Mutations in an antibody Fv against YALI0C09592p

The target is YALI0C09592p from Yarrowia lipolytica: MKFSLITTTLVLLTVGSALPAPADNAPYACHKTCGEMILDSRKCASGNSWNRDCLCDPGTPFFDALDPCLQCGAALWNDYGSYLEPPLAFCGFPTKPY

Starting Fv, with heavy chain (HC) and light chain (LC) each numbered sequentially: VH: EVKLLESGPGLVQPSQTLSLTCTVSGFSLTDAYVSWVRQPPGKGLEWIAAISTTGTEYYNSALKSRLSINRDTSKSQVFLKMNSLQTEDTAIYFCTRYRGGDRTNYWGPGTMVTVSS VL: DIQMTQSPPSLSASLGDKVTITCQASQDISFQLAWYQQKPGKAPRQLIRYADTLQLGTPSRFSGSGSGRDFSFSISNVASEDIASYYCLQYLRLMTFGAGTKLEIK

Predicted starting complex, target first:
């Protein structure tokens, strides 16, 4: 098992699970941030679209998750992209991770 | 019921650091995006910085090297610091709330900052 | 960074006129544009959000249109209480005000 911070490592101990690591647990934190962003978009559903006041404005949960999610989401996009790209496009936001 | 109120030093000298406080009431800082906007006398509005509901900081690129924004959510206060003041930084400084679903916008009355040697 | 070019810098109008102010963004900002009114000595007031959506208490003689890069704001039937400066704001990425338009009544 591994418990690594600087070496990150390490060893060939190749099972995923217990860690940390640096101050953030990047895969988990990114899953959480982007996953919450999906849920936040669903709270703003309105008919076949979204309520702009709920989704696109500064200070909404969706808007505030944009940079935190897209900065790390490239590794997740196969799983998360189909849920996020439509509401991102609706607001005129970037639809792909940075 | 939503209110914002700026406070600051009034008069400062060039090269000093500006410290401004925006005290809010009627909402939690974790529910709103708060911005600082300034306006030099007789001139237009300039957005300078913001802090998100989660504490992410945003800065006007031209001013970023001199700015820091932070908050104390328990005191309902947002703080702006600007280093290396010049006379061109003389302006009224406003804080304002931007939040989805607002039916009206909320601004403080502004605080005048004069940078003069 | 997104630049906003606002025109004209000033307007002089008679009561009852229609006036139009424009803003152009340096890149596509979709509908993420607001219009503000600022009367002398006061904080700005948002009149329009999403390029064309009037905020609560905005008189219907105010209107906005446009998307992408080119946006317009109009006041029909200009009244004396419309003496103010007007600013566009993009809020897609960071925030950028236009330089403003001062409206005067002649």
């Amino acid at each position: 098992m591994k418990f690594s911070l600087i070496t990150t490592t390490l060893v060939l101990l190749t099972v995923g699970s217990a860690l940390p690591a640096p101050a953030d647990n990047a895969p988990y934190a990114c899953h959480k941030t982007c996953g919450e962003m999906i849920l936040d978009s669903r709270k703003c559903a309105s008919g076949n679209s979204w309520n702009r006041d709920c989704l696109c404005d500064p200070g909404t949960p969706f808007f505030d998750a944009l940079d935190p999610c897209l900065q790390c989401g490239a590794a997740l996009w196969n799983d998360y992209g189909s849920y996020l790209e439509p509401p991102l496009a609706f607001c005129g936001f970037p639809t792909k991770p940075y | 019921e939503v209110k914002l109120l700026e406070s600051g030093p009034g008069l400062v000298q060039p090269s000093q650091t500006l410290s401004l406080t925006c005290t809010v009431s009627g909402f939690s800082l974790t529910d709103a995006y708060v911005s600082w906007v300034r306006q030099p006398p007789g001139k237009g509005l300039e957005w300078i910085a913001a802090i998100s509901t989660t504490g992410t900081e945003y800065y006007n690129s031209a001013l970023k090297s001199r700015l820091s924004i932070n908050r104390d959510t328990s005191k309902s206060q947002v703080f702006l610091k600007m280093n290396s003041l010049q006379t061109e930084d003389t302006a009224i400084y406003f804080c304002t709330r931007y939040r989805g679903g607002d039916r009206t916008n909320y601004w403080g009355p502004g605080t005048m900052v004069t940078v003069s040697s | 960074d997104i630049q906003m070019t606002q025109s004209p810098p000033s307007l002089s109008a008679s009561l009852g006129d229609k006036v139009t102010i424009t803003c152009q963004a340096s890149q596509d900002i979709s509908f993420q544009l607001a219009w503000y009114q600022q009367k002398p000595g006061k904080a700005p007031r948002q009149l329009i959000r999403y390029a064309d959506t009037l905020q609560l208490g905005t008189p219907s003689r105010f209107s906005g249109s446009g998307s992408g890069r080119d946006f317009s704001f109009s006041i029909s039937n200009v009244a004396s209480e419309d003496i103010a400066s007007y600013y566009c704001l993009q809020y897609l990425r960071l925030m950028t005000f236009g330089a403003g338009t001062k409206l005067e009544i002649k």

All structures and binding outcomes here are predictions from a modeled interface, not measurements.

Round 1. HC T53K is predicted to be damaging, and the starting design remains the parent sequence. HC Thr53, in CDR-H2, lies against target Gly59 and Asp64 and hydrogen bonds to Asp64 through both backbone and side chain. The lysine variant cannot be placed reliably on the target. A positive charge might seem to suit the aspartate, but a short polar side chain probably fits this close approach better.

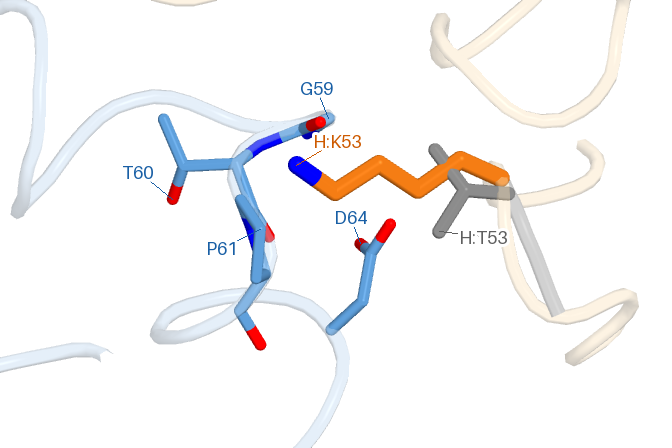
HC T53K laid onto the parent pose, with the old side chain gray, the new one orange, and target Gly59, Thr60, Pro61 and Asp64 blue. Each close-up shows one of several predicted models, with close polar atoms joined by dashes; a bond that most other predictions lack is treated as absent in the text.

Round 2. With HC G100H, predicted affinity falls sharply, and the mutation is dropped. HC Gly100, in CDR-H3, only grazes target Asp53, Asp57, Pro58 and Thr60. With histidine there, the model finds no dependable binding arrangement, possibly because the space beside the loop is too narrow for a ring.

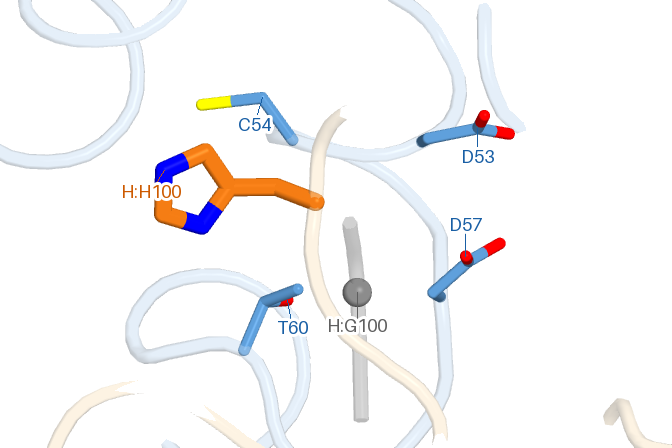
HC G100H beside target Asp53, Cys54, Asp57 and Thr60.

Round 3. LC D52Q makes the Fv much less likely to bind, by the model, and is not kept. LC Asp52, in CDR-L2, has no consistent contact with the target, and the variant's pose is uncertain. The contacts do not explain this loss.

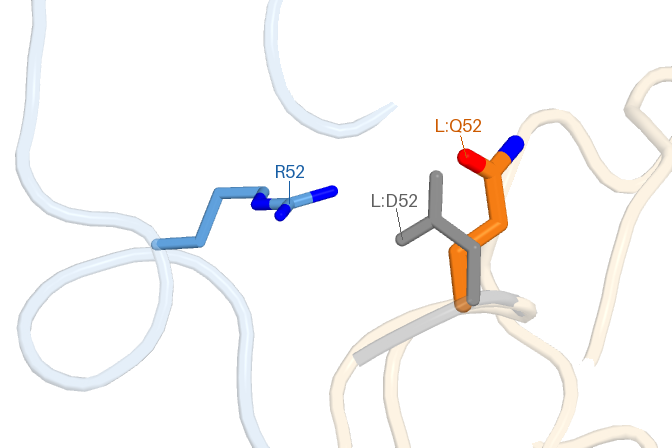
LC D52Q laid onto the parent pose, near target Arg52.

Round 4. LC Q32R is predicted to be advantageous and enters the parent sequence. In CDR-L1, LC Gln32 hydrogen bonds to the backbone of target Cys91. Arginine keeps that bond, adds one to the backbone of target Cys56, and rests against target Gly92 and Phe93. Its length and multiple donors probably let it bridge carbonyls from separate stretches of the target. CDR-H2 also shifts: HC Ser52 and Thr54 take over hydrogen bonding to target Asp64 from HC Thr53, which now bonds to the backbone of target Gly59.

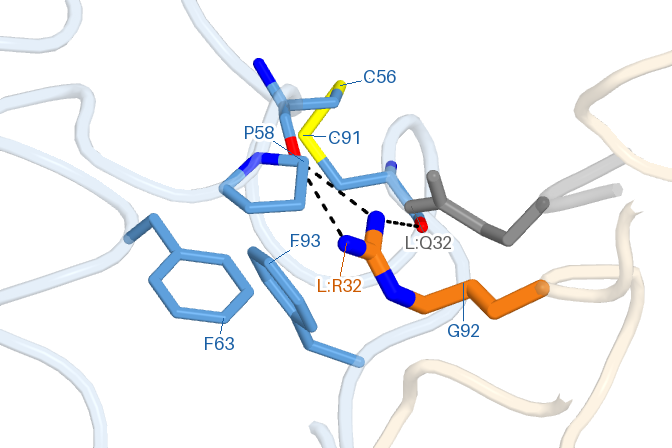
LC Q32R among target Cys56, Pro58, Phe63, Cys91, Gly92 and Phe93.

Round 5. Computed binding goes up with HC G100S/T104S, and both CDR-H3 mutations are carried forward. HC Ser100 hydrogen bonds to the backbone of target Asp53, a residue the glycine only brushes, while HC position 104 has no lasting target contact before or after. Elsewhere, HC Tyr33 moves from target Gly59 to Phe63. A small donor may fit at HC position 100 where histidine does not, although neither mutation is tested alone, so the gain belongs to the pair.

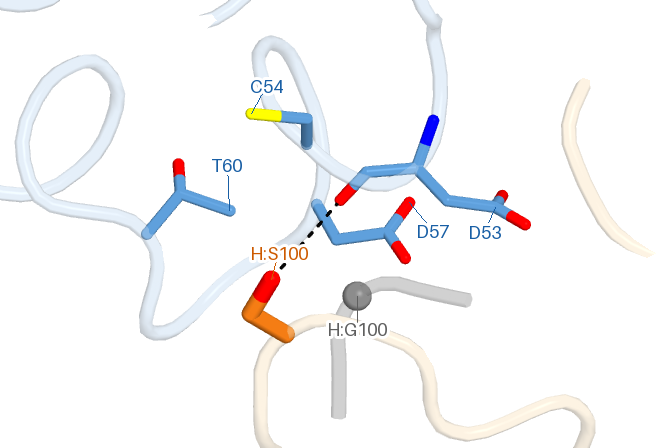
HC G100S with target Asp53, Cys54, Asp57 and Thr60.

Round 6. HC Y98G brings a large predicted loss and is discarded. HC Tyr98, in CDR-H3, lies against target Asp57 and Pro58, and the glycine variant has no trustworthy pose. Aromatic rings pack well on proline, so the likely cost is the loss of that surface, perhaps along with a floppier loop.

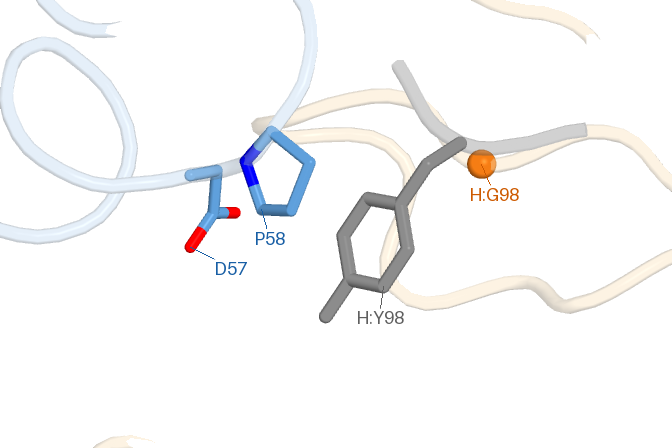
HC Y98G next to target Asp57 and Pro58.

Round 7. HC Y58N/LC F31M is predicted to be strongly damaging, so the parent sequence stands. In the parent, HC Tyr58 of CDR-H2 contacts target Asp67, and LC Phe31 of CDR-L1 covers target Arg52, Cys91 and Gly92. The model cannot settle on a placement for the variant. Both mutations remove an aromatic ring from the interface, and either or both could be responsible.

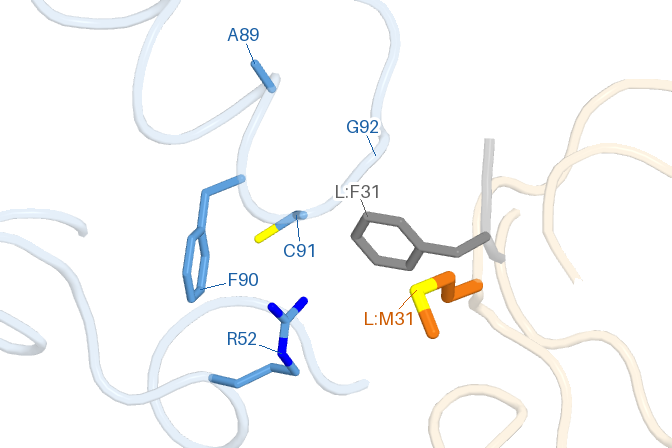
LC F31M with target Arg52, Ala89, Phe90, Cys91 and Gly92.

Round 8. Predicted affinity falls with HC S52N/Y98A, and neither mutation is retained. HC Asn52 touches target Asp64 as the serine does. HC Ala98 still reaches target Pro58 but lacks the tyrosine's contact with Asp57, and LC Phe31 loses touch with target Arg52. Taken with round 6, this suggests that HC position 98 needs a large side chain, though the asparagine's share in the result is unknown.

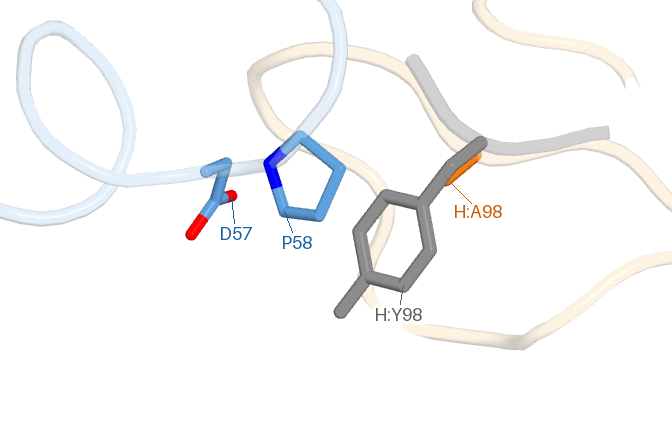
HC Y98A beside target Asp57 and Pro58.

Round 9. LC L92G/R93K sends computed binding far down and is set aside. In CDR-L3, LC Leu92 sits against target Pro94, while LC Arg93 forms a salt bridge with target Asp67 and both packs against and hydrogen bonds to target Tyr98. No reliable pose emerges for the variant. Lysine keeps the charge, so the loss may reflect the missing leucine surface, a looser backbone, or the absence of arginine's flat, donor-rich tip.

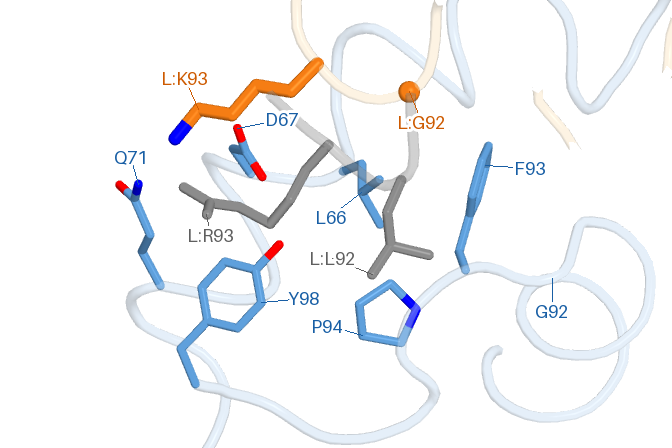
LC L92G/R93K with nearby target residues including Asp67, Phe93, Pro94 and Tyr98.

Round 10. For HC Y33F/LC F31K the predicted loss is large, and the parent sequence is unchanged. In CDR-H1, HC Phe33 keeps the tyrosine's contact with target Pro58 but not with Phe63. LC Lys31 holds none of the phenylalanine's contacts with target Arg52, Cys91 and Gly92, and neighboring LC Ser30 comes away from Gly92. Lysine may be repelled by target Arg52, but its effect cannot be separated from that of the lost HC hydroxyl.

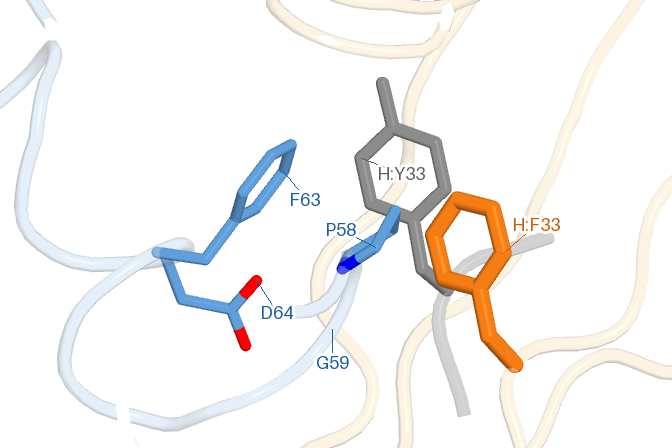
HC Y33F with target Pro58, Gly59, Phe63 and Asp64.

Round 11. HC T56S leaves the Fv less likely to bind, by the model, and is not adopted. HC Thr56, in CDR-H2, lightly touches target Asp64 and Pro68, whereas serine makes no persistent contact. HC Tyr33 also loses target Phe63, and HC Ser52 no longer packs against target Asp64. The threonine methyl may therefore help hold the loop in position.

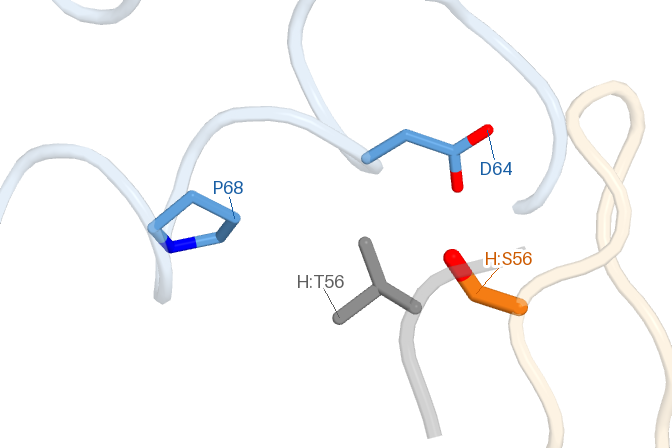
HC T56S near target Asp64 and Pro68.

Round 12. With HC E57K, predicted affinity rises, and the variant becomes the parent sequence. Neither glutamate nor lysine at this CDR-H2 position makes a stable target contact. Nearby, HC Ser52 regains its hydrogen bond to target Asp64, and both it and HC Tyr33 settle against target Gly59, while other packing is lost, including HC Tyr33 on target Phe63. The effect appears indirect: reversing the charge may suit a site rich in aspartates, or may adjust the loop.

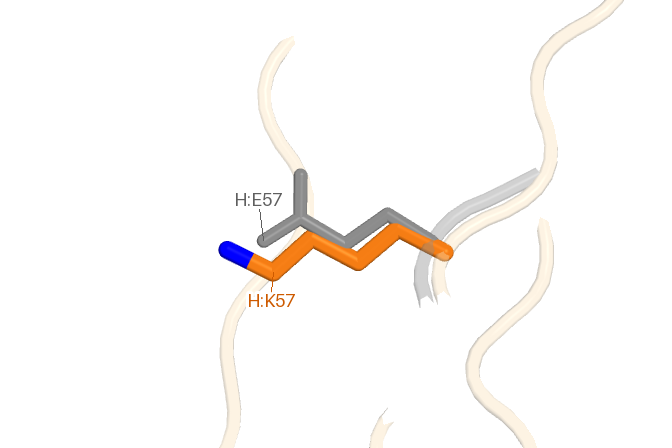
HC E57K with the parent laid onto the new pose and no target residue close enough to draw.

Round 13. HC Y58W lowers predicted affinity steeply and is rejected. In the current parent, HC Tyr58 packs against target Phe63 and hydrogen bonds to target Asp64. Tryptophan lies on target Pro58 and Gly59 instead, and HC Ser52 loses its bond to Asp64. The bulkier ring seems unable to reproduce the tyrosine's interactions and may displace its neighbors.

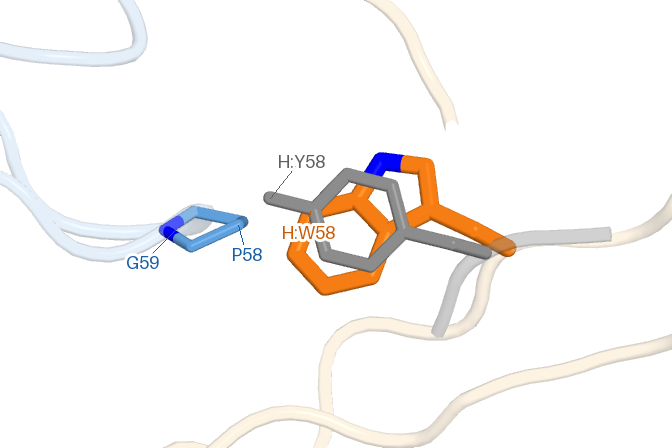
HC Y58W with target Pro58 and Gly59, the parent laid onto the new pose.

Round 14. HC Y33N/R99S is predicted to be highly damaging, and both mutations are dropped. HC Tyr33 covers target Pro58 and Gly59, but asparagine only skims Asp57 and Pro58. In CDR-H3, HC Ser99 replaces the arginine's marginal contact with target Asp57 by a hydrogen bond to Asp53, which the HC Gly101 backbone also engages. The new bonds apparently fail to offset the lost aromatic packing, the lost positive charge, or both.

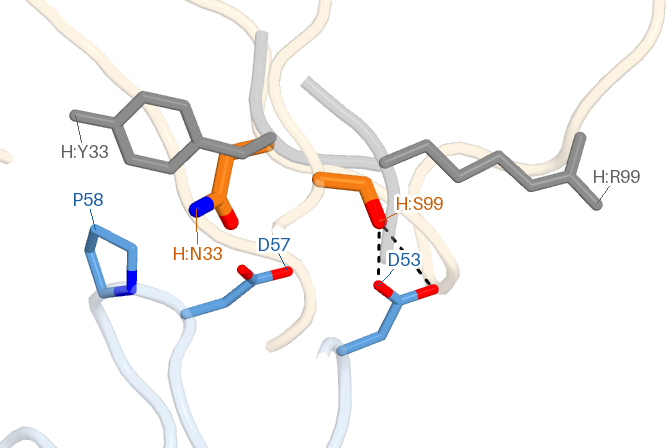
HC Y33N/R99S with target Asp53, Asp57 and Pro58, the parent laid onto the new pose.

Round 15. Computed binding goes down sharply with LC Y50E, which is not carried forward. LC Tyr50, in CDR-L2, rests on target Arg52 and Cys56 and hydrogen bonds to the backbone of Cys56 and Asp57 and to the Asp57 side chain. Glutamate trades all this for a salt bridge with target Arg52, and LC Arg49 loses its salt bridge with target Asp53. The new ion pair is probably poor compensation, especially as it puts a negative charge near target aspartates.

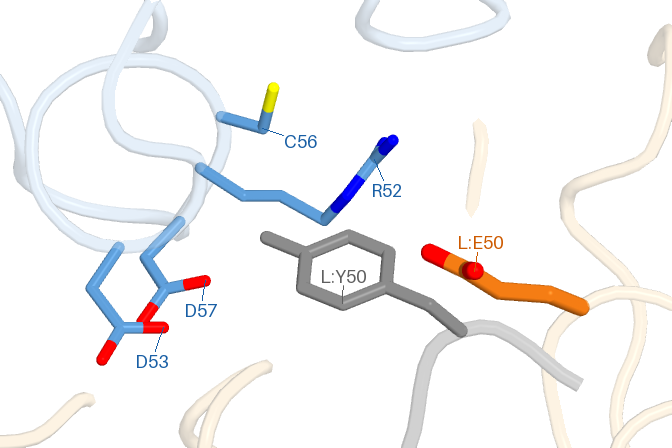
LC Y50E among target Arg52, Asp53, Cys56 and Asp57.

Round 16. HC Y58F gives a large predicted loss, so the parent sequence keeps its tyrosine. Phenylalanine loses both the hydrogen bond to target Asp64 and the packing on Phe63, leaving a faint contact with Asp67. Hydrogen bonds from HC Thr53 to target Gly59 and from HC Thr54 to target Asp64 also disappear. Only the hydroxyl is removed, which suggests that it helps anchor CDR-H2, consistent with the asparagine and tryptophan variants at this position.

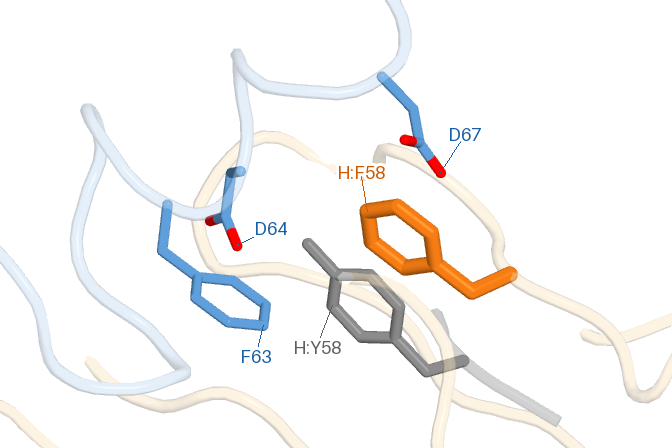
HC Y58F beside target Phe63, Asp64 and Asp67.

The best design overall carries HC E57K/G100S/T104S and LC Q32R. Its predicted binding is far better than that of the starting Fv, and its interface is modeled with confidence.

Final sequence: VH: EVKLLESGPGLVQPSQTLSLTCTVSGFSLTDAYVSWVRQPPGKGLEWIAAISTTGTKYYNSALKSRLSINRDTSKSQVFLKMNSLQTEDTAIYFCTRYRSGDRSNYWGPGTMVTVSS VL: DIQMTQSPPSLSASLGDKVTITCQASQDISFRLAWYQQKPGKAPRQLIRYADTLQLGTPSRFSGSGSGRDFSFSISNVASEDIASYYCLQYLRLMTFGAGTKLEIK

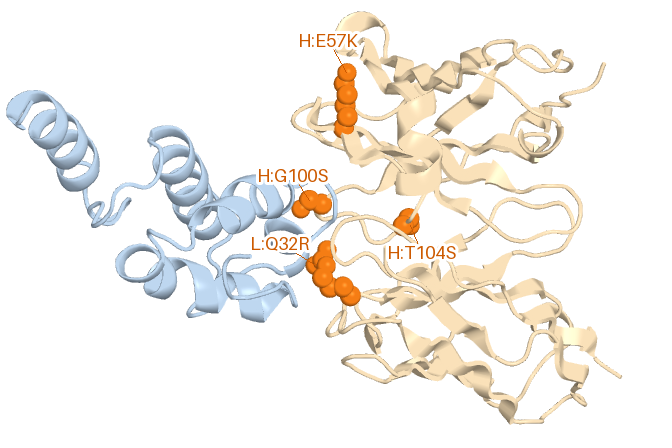
The final complex, with the target pale blue, the Fv pale orange, and the side chains of HC E57K/G100S/T104S and LC Q32R as orange spheres.

The predictions favor a binder that surrounds the target loop from Asp57 to Gly59 with large, mostly aromatic side chains. HC Tyr33, HC Tyr98, LC Tyr91 and LC Met95 enclose target Pro58, while LC Tyr50 combines packing with hydrogen bonds at target Cys56 and Asp57. Alongside, LC Phe31 and LC Leu92 supply hydrophobic cover for target Cys91 to Phe93.

They also favor well-placed hydrogen bond donors. A long arginine at LC position 32 spans the backbone of target Cys56 and Cys91, and a small serine at HC position 100 reaches that of target Asp53 and Cys54. Target Asp64 is met by the hydroxyl-bearing HC Ser52, Thr54 and Tyr58. Positive charge suits LC positions 49 and 93, which pair with target Asp53 and Asp67, and HC position 57, which has no steady contact.

The model argues against shrinking or replacing the interface aromatics, even by exchanging tyrosine for phenylalanine at HC position 58. It also disfavors histidine at HC position 100, lysine at HC position 53 and glutamate at LC position 50, so an opposite charge nearby is not reason enough for a mutation. HC Thr56 and LC Asp52 are best retained too, since changing either lowers predicted affinity despite little or no direct contact when mutated.